Recognition of a prophage protein by an antibody Fv

The target was a prophage protein from Enterobacterales.

Target sequence: MDKLTPCEVADVLFNLSRMLEVAQMLICDPEGEDIGYELLGFAQQRAAKAANNIEGVNYARTAA

Starting Fv, numbered sequentially along each chain: VH: DVQLQESGPGLVKPSQSLSLTCSVTGYSILIEHMDSWIRQFPGNKLEWMGYILGESYTKFNPSLKSRFSITRDTSKNQFFLKLNSVTTEDTATYYCTRLEISLRAIAFWGQGTSVTVSS VL: DIQLTQTTSSLSASLGDRVTISCRASQDISRNLNWYQQKPDGTVKLLIYYSSRLHSGVPSRFTASGSGRDYSLAISNLEQEDIATYFCQQSSNLPLTFGGGTKLEIK

Here is the predicted structure of the unmutated complex.
Amino acid sequence: MDKLTPCEVADVLFNLSRMLEVAQMLICDPEGEDIGYELLGFAQQRAAKAANNIEGVNYARTAA
Amino acid sequence: DVQLQESGPGLVKPSQSLSLTCSVTGYSILIEHMDSWIRQFPGNKLEWMGYILGESYTKFNPSLKSRFSITRDTSKNQFFLKLNSVTTEDTATYYCTRLEISLRAIAFWGQGTSVTVSS
Amino acid sequence: DIQLTQTTSSLSASLGDRVTISCRASQDISRNLNWYQQKPDGTVKLLIYYSSRLHSGVPSRFTASGSGRDYSLAISNLEQEDIATYFCQQSSNLPLTFGGGTKLEIK
């Protein structure tokens, strides 16, 4: 089980916020609405997965 | 590891259509992947040509004036370039690329394929 | 279209040096600026995204900063494998655009 370091958590959160911005833009585009909602659901799944990976002690995965 | 590989003809005559294939290995297409084509002209200038997201959501560089299209076959993990009515000014190295929306950056580049448009 | 200007087209430096490469946008791009390395054989990889964020697997001797219109990439402790051309690229507006590149040579 690979756990996220604090820096990796910060990167994941930032990347999710950027993905959500694109999802909002797509939802506002009539041609992009369906794919915008799919991207929103994908972002939700990524957030849930990340939350499960930061719980507990994590000594691994701090390679430069 | 993810790898992108361009394939197609290296020489095309003026007024014909250029068709290239990008084959992706090591990772299946995800909803956050914008597959795109970028070309590099002699003299090193890079030009983004356009991207495809999902099955059919596309955006193109206006400089290509609807000569350009991208399509995608997710079952084969491939995407395609078609550029109609080529001229010698389309001579370039063509890269297939994968932009990750989460980074808003091109995380994966193919090795590039040289295309010359000449009589 | 947003133009990106890399005023230095080529740069020569010694192993172990620190160099800085500049990129200036024709308008505010709100940190939506990426840096790529193109090796002499034509292979390209992402170094930096969103002005200053290091892409996975990139050595920490690459750093970058900037906001508004002005951005820079710095490379510390230059190594032989750093011989490459460096491009900035903006993702603020379509069409996506690139700078003209800065070729780095090591004496």

All structures and changes in binding were predicted by computation, and none was confirmed by measurement.

In the heavy Leu30→Ile/heavy Arg104→Asp mutant, the predicted interaction with the target was preserved. Heavy Arg104, in CDR-H3, had formed a salt bridge with target Glu21 and a hydrogen bond to the backbone of target Arg18, but lay close to the latter's positive charge. Aspartate paired with that arginine instead, so one ion pair may have compensated for the other. Heavy Ile30 lost the leucine's contact with target Phe42. The starting Fv remained the template, the design on which further mutants were built.

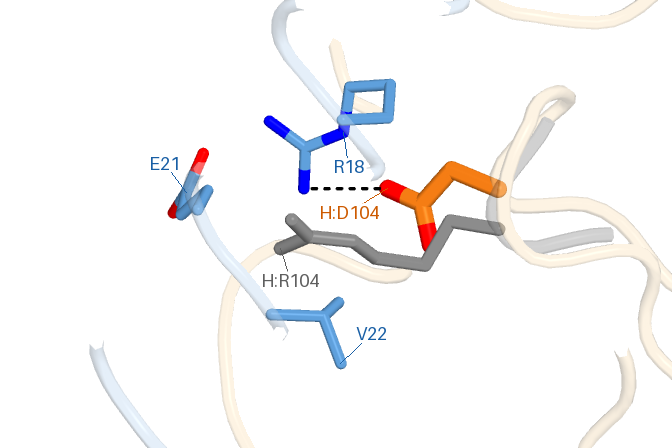
Heavy Arg104→Asp, with the old side chain in gray, the new one in orange, and target Arg18, Glu21 and Val22 in blue. These views use one predicted model apiece and draw its polar contacts as dashes; a bond that most other predictions lack is treated as absent in the text.

In complex with the target, the heavy Ile31→Leu/light Arg53→Leu mutant was predicted to bind less favorably than the template. Heavy Ile31, in CDR-H1, had rested against target Ile35, Glu38, Leu39 and Phe42, whereas its differently branched isomer reached only the glutamate. In CDR-L2, light Leu53 still met target Phe14 but could not replace the arginine's salt bridge to target Asp11. Either loss could have mattered, and neither mutation was kept.

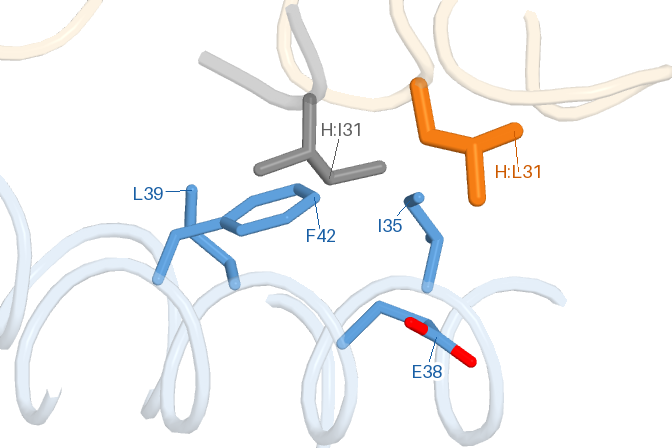
Heavy Ile31→Leu beside target Ile35, Glu38, Leu39 and Phe42.

The Fv with heavy Arg104→Tyr/light Tyr50→Asn was predicted to match the template. Heavy Tyr104 gave up the salt bridge to target Glu21 and lay against target Arg18 and Val22. Light Asn50, in CDR-L2, maintained contact with target Phe14 and hydrogen-bonded to target Arg18, against which the ring had formerly rested. These exchanges apparently balanced, and the template was unchanged.

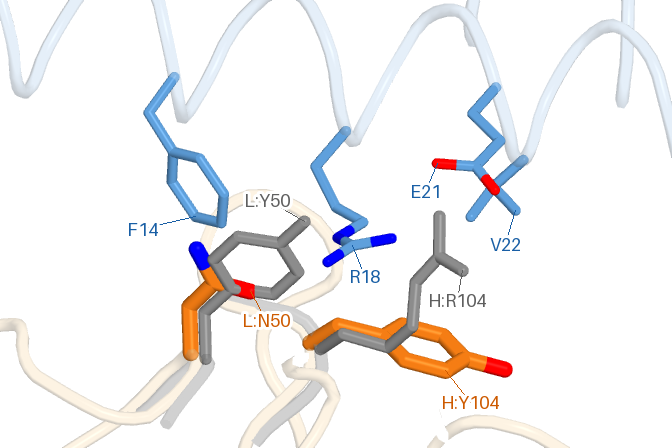
Heavy Arg104→Tyr/light Tyr50→Asn with target Phe14, Arg18, Glu21 and Val22.

In the heavy Tyr57→Leu/light Tyr50→Glu mutant, the computed interaction was greatly weakened. No reliable binding mode emerged, so only the original contacts could be interpreted. Heavy Tyr57, in CDR-H2, had covered target Leu26, Asp29, Glu31 and Gly32 and hydrogen-bonded to the aspartate, while light Tyr50 had engaged target Phe14 and Arg18. Removing aromatic rings from two separate patches may have undermined both, and the pair was discarded.

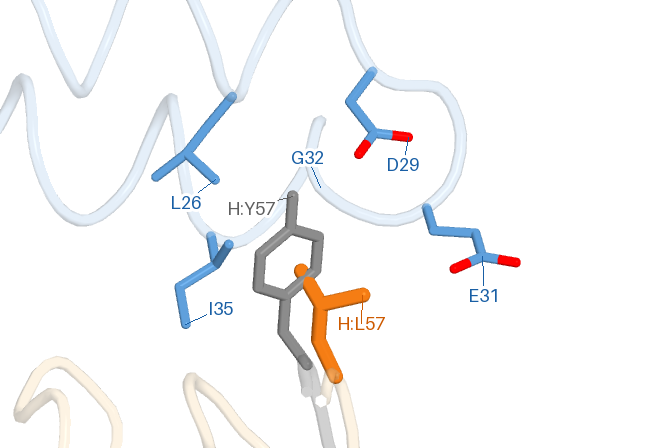
Heavy Tyr57→Leu, superimposed on the template complex, with target Leu26, Asp29, Glu31, Gly32 and Ile35.

When modelled with the target, the heavy Tyr27→Trp/light Tyr50→Lys mutant was expected to bind far less favorably than the template. It could not be placed with confidence and was dropped. Heavy Tyr27 had made no persistent contact with the target, which made the lysine the likelier cause: it would have replaced a ring beside target Phe14 and brought positive charge toward target Arg18. An effect of the tryptophan on CDR-H1 could not be excluded.

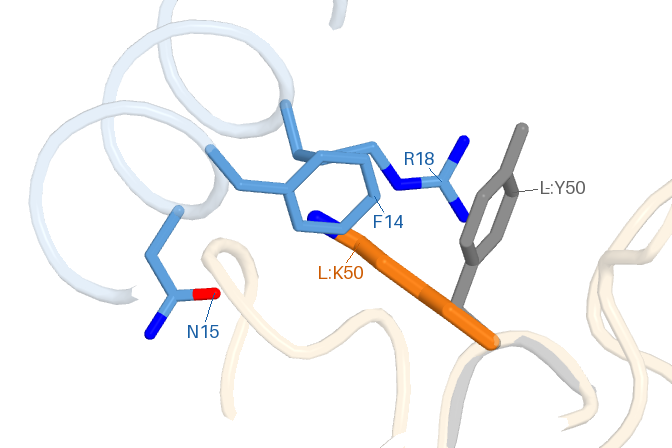
Light Tyr50→Lys, overlaid on the template complex, with target Phe14, Asn15 and Arg18.

The Fv with heavy Arg104→Ile/light Ser30→Arg was predicted to outbind the template by a wide margin. Heavy Ile104 presented a nonpolar surface to target Arg18 and Val22 and ended the close approach of two positive charges. Target Glu21 lost its heavy-chain partner but gained a salt bridge from light Arg30, in CDR-L1, where serine had made no lasting contact. Light Tyr49 also came against target Phe14, although heavy Leu30 lost contact with target Phe42 and heavy Glu32 with target Met19. Together, the mutations seemed to relieve a repulsion without sacrificing an ion pair. This mutant became the template.

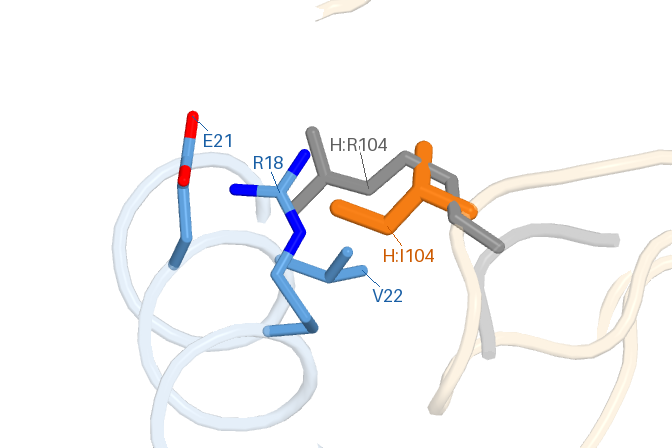
Heavy Arg104→Ile beside target Arg18, Glu21 and Val22.

In the heavy Met34→Phe/heavy Leu103→Ile mutant, the predicted interaction was strengthened. Heavy Met34, in CDR-H1, had only grazed target Val22, whereas phenylalanine settled against it. Heavy residue 103 stayed at the margin, brushing target Asn15 and Arg18 and now also Phe14. Elsewhere, heavy Lys59 gained a salt bridge to target Glu31. Fuller burial of the valine was a plausible explanation, although neither mutation was tested alone. Both entered the template.

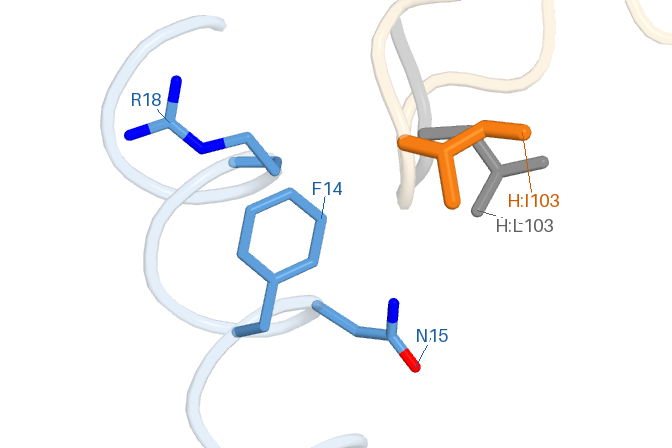
Heavy Leu103→Ile near target Phe14, Asn15 and Arg18.

In the modelled complex, the heavy Ile104→Leu/light Pro95→Leu mutant bound about as favorably as the template. Heavy Leu104 retained contact with target Val22 but not Arg18, and light residue 95 engaged the target in neither form. Its neighbor, light Leu94, gained contacts with target Met25 and Leu26, perhaps offsetting losses that included the bridge from heavy Lys59 to target Glu31. The template was retained.

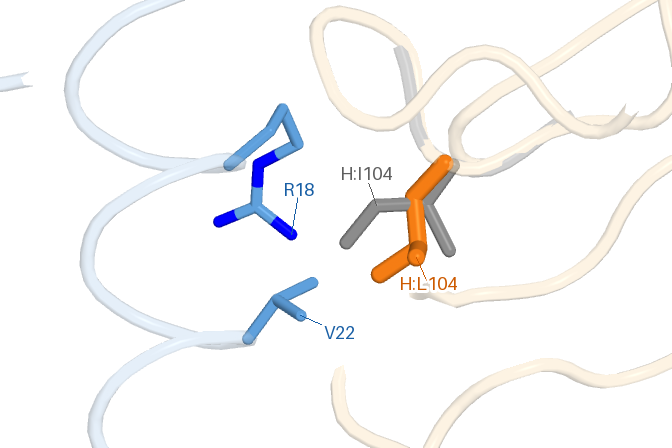
Heavy Ile104→Leu with target Arg18 and Val22.

The Fv with heavy Ile29→Asn/heavy Ile103→Leu matched the template in predicted binding and was not adopted. Heavy Asn29 made only a glancing contact with target Phe42, and the restored heavy Leu103 again skimmed target Asn15 and Arg18. That this reversion had no evident cost suggested that heavy Phe34 had supplied most of the earlier gain, provided the asparagine masked nothing.

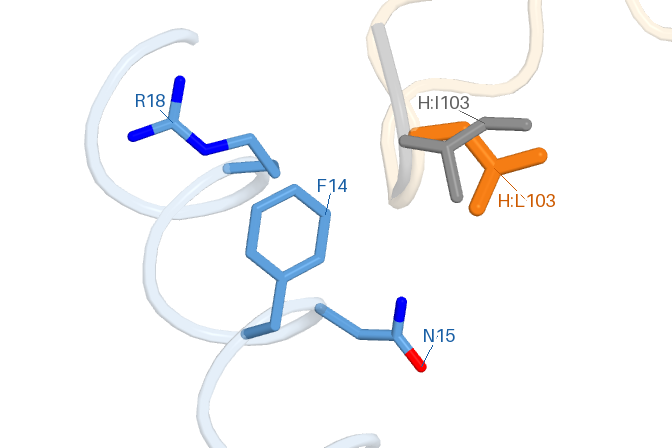
Heavy Ile103→Leu near target Phe14, Asn15 and Arg18.

In the heavy Tyr57→Asn/light Tyr49→Met mutant, the modelled interaction was severely weakened. No dependable complex was obtained, and the mutant was set aside. Asparagine can form hydrogen bonds, but was probably too small to cover the target surface from Leu26 to Ile35 as heavy Tyr57 had. Removing the ring of light Tyr49, a framework residue adjoining target Phe14, may have added to the cost.

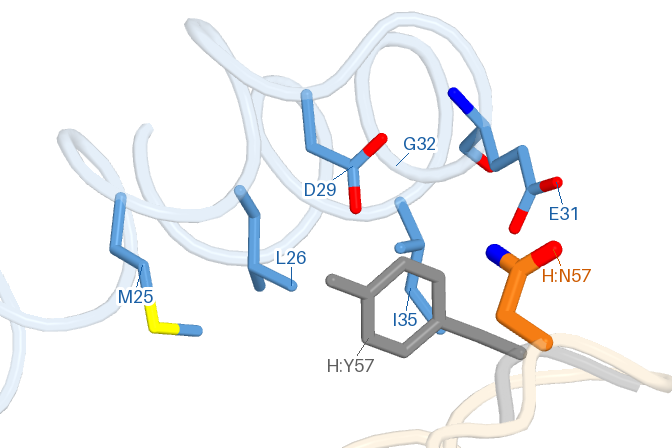
Heavy Tyr57→Asn, superimposed on the template complex, with target Leu26, Asp29, Glu31, Gly32 and Ile35.

In complex with the target, the heavy Tyr57→Met/heavy Ile101→Asp mutant was predicted to bind far less favorably than the template and was rejected. Methionine preserved much of the tyrosine's packing but lost both the contact and the hydrogen bond with target Asp29. Heavy Ile101, in CDR-H3, had occupied a hydrophobic patch formed by target Met19, Val22 and Leu39, which aspartate scarcely reached and where its charge was probably costly to bury. Heavy Ile31 also lost contact with target Glu38 and Leu39, and the salt bridge between heavy Glu32 and target Arg46 disappeared.

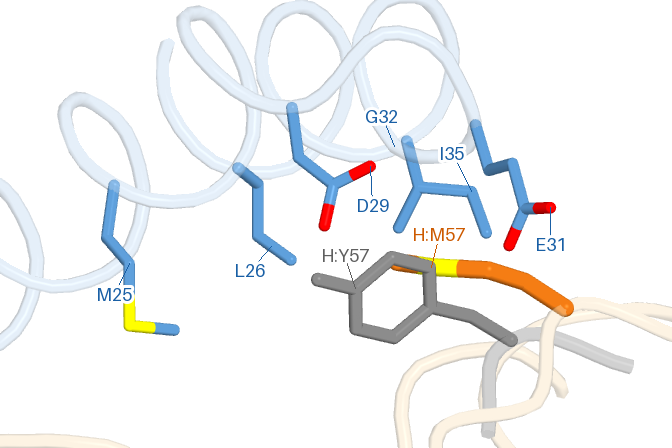
Heavy Tyr57→Met beside target Leu26, Asp29, Glu31, Gly32 and Ile35.

The Fv with heavy Ser102→Arg/heavy Ile104→Gln was computed to match the template. Heavy Arg102 lost a backbone hydrogen bond to target Asn15 but stayed against it and extended to target Met19. Heavy Gln104 preserved the contacts with target Arg18 and Val22 while adding hydrogen bonds to target Arg18 and Glu21. The added bonds brought no net benefit, possibly because polar groups must shed water to form them. Neither mutation was kept.

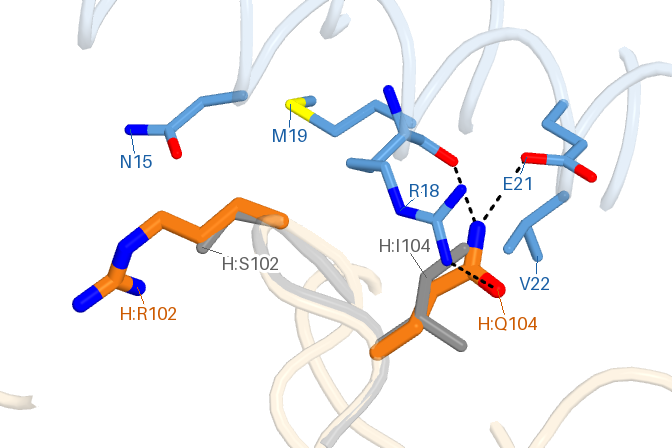
Heavy Ser102→Arg/heavy Ile104→Gln with target Asn15, Arg18, Met19, Glu21 and Val22.

In the heavy Ser102→Ala/light Ser92→Leu mutant, the predicted interaction was preserved. Alanine retained both the contact and the backbone hydrogen bond with target Asn15, implying that the serine hydroxyl was dispensable. Light residue 92, in CDR-L3, had no stable partner on the target before or after. The template stayed the same.

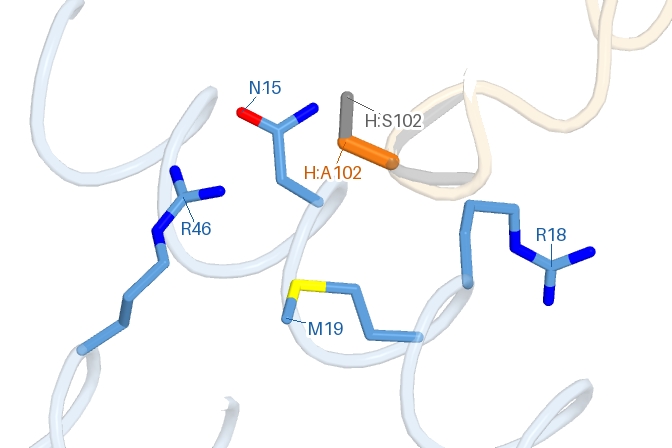
Heavy Ser102→Ala with target Asn15, Arg18, Met19 and Arg46.

Modelled with the target, the heavy Leu53→Val/heavy Tyr57→Arg mutant was expected to bind far less favorably than the template and was discarded. Its binding mode could not be resolved. Both original CDR-H2 residues had contacted target Leu26 and Ile35, and the shorter valine and the charged, flexible arginine probably covered that surface poorly, despite the nearby target Asp29 and Glu31.

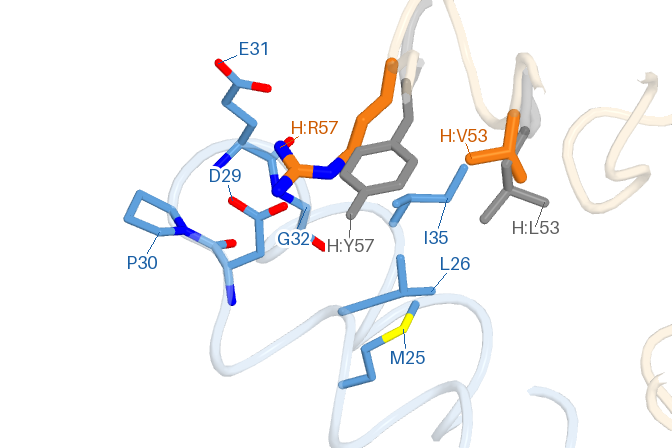
Heavy Leu53→Val/heavy Tyr57→Arg, overlaid on the template complex, with target Leu26, Asp29, Glu31, Gly32 and Ile35.

The Fv with heavy Glu32→Asn/light Tyr50→Phe was predicted to match the template and did not replace it. Heavy Asn32 remained against target Phe42 without the salt bridge to target Arg46, and light Phe50 kept contact with target Phe14 but not Arg18. No new contact explained this tolerance, so the lost interactions may have contributed little.

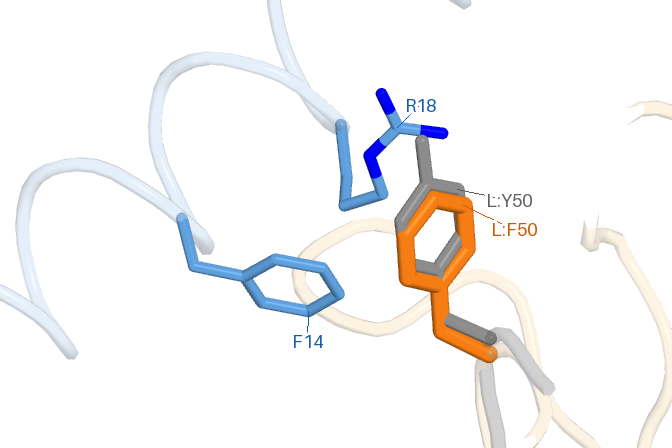
Light Tyr50→Phe beside target Phe14 and Arg18.

In the heavy Ile31→Ser/heavy Lys59→Glu mutant, the computed interaction was weakened. Serine still reached target Ile35 and Glu38 but no longer the hydrophobic target Leu39 and Phe42. The charge reversal in CDR-H2 abolished salt bridges to target Asp29 and Glu31 and set a carboxylate near the aspartate. Reduced packing and repulsion were both plausible causes, and the pair was dropped.

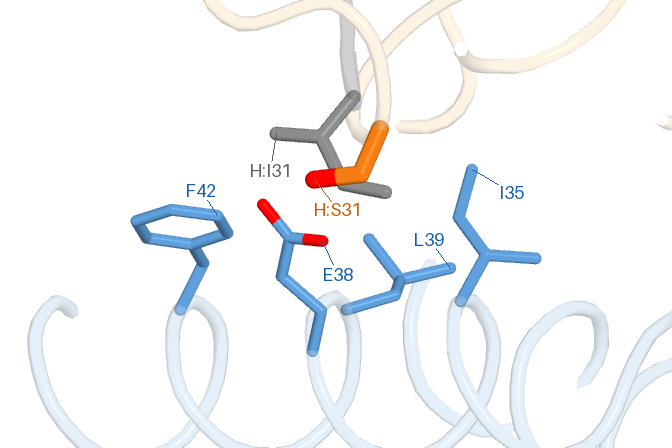
Heavy Ile31→Ser with target Ile35, Glu38, Leu39 and Phe42.

In complex with the target, the heavy Ile31→Tyr/heavy Phe34→Trp mutant was predicted to bind less favorably than the template and was not retained. Heavy Tyr31 lost contact with target Leu39, and heavy Trp34 met target Met25 instead of Val22. The salt bridges from heavy Glu32 to target Arg46 and from heavy Lys59 to target Glu31 were also lost, suggesting that the larger side chains disturbed the surrounding fit.

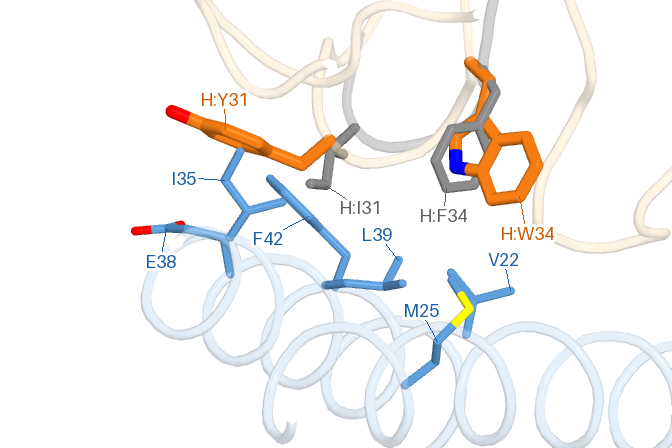
Heavy Ile31→Tyr/heavy Phe34→Trp with target Val22, Met25, Ile35, Glu38, Leu39 and Phe42.

The Fv with heavy Tyr57→Arg/heavy Ile104→Leu was predicted to fall far short of the template. It yielded no well-defined complex and was rejected. Because heavy Leu104 had been tolerated in another pairing, the result pointed to the loss of heavy Tyr57, with its broad ring contact and its hydrogen bond to target Asp29.

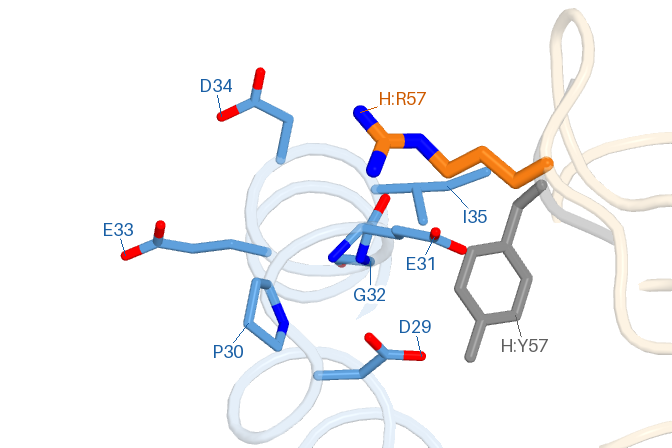
Heavy Tyr57→Arg, superimposed on the template complex, with target residues Asp29 through Ile35.

The best design overall carried heavy Met34→Phe/heavy Leu103→Ile/heavy Arg104→Ile/light Ser30→Arg. It was predicted to bind far better than the starting Fv, through a confidently modelled interface.

Final Fv: VH: DVQLQESGPGLVKPSQSLSLTCSVTGYSILIEHFDSWIRQFPGNKLEWMGYILGESYTKFNPSLKSRFSITRDTSKNQFFLKLNSVTTEDTATYYCTRLEISIIAIAFWGQGTSVTVSS VL: DIQLTQTTSSLSASLGDRVTISCRASQDIRRNLNWYQQKPDGTVKLLIYYSSRLHSGVPSRFTASGSGRDYSLAISNLEQEDIATYFCQQSSNLPLTFGGGTKLEIK

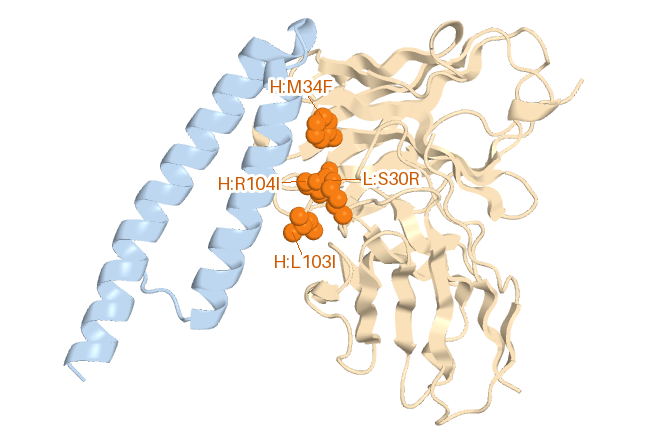
The whole final complex, with the target in pale blue, the Fv in pale orange, and side chains that differ from the start as orange spheres.

The predictions favored closely fitted nonpolar side chains on the target's helices: heavy Ile31 against target Ile35, Leu39 and Phe42, heavy Ile101 against target Met19, Val22 and Leu39, heavy Phe34 on target Val22, and heavy Leu53 on target Leu26 and Ile35. They also favored heavy Tyr57 at the loop bearing target Asp29. Every mutant lacking that tyrosine fared far worse, although each carried a second mutation.

Around these contacts, the preferred designs offered complementary charges: light Arg30 for target Glu21, heavy Lys59 for target Asp29 and Glu31, and light Arg53 for target Asp11. Near target Arg18, uncharged residues served well, with isoleucine, leucine or glutamine at heavy position 104 and tyrosine, phenylalanine or asparagine at light position 50. Heavy positions 32, 102 and 103 tolerated the substitutions tried. Within the limits of paired mutations, the predictions argued against replacing heavy Tyr57, reshaping heavy Ile31, enlarging heavy Phe34, reversing the charge of heavy Lys59, or placing a charge at heavy position 101 or light position 50.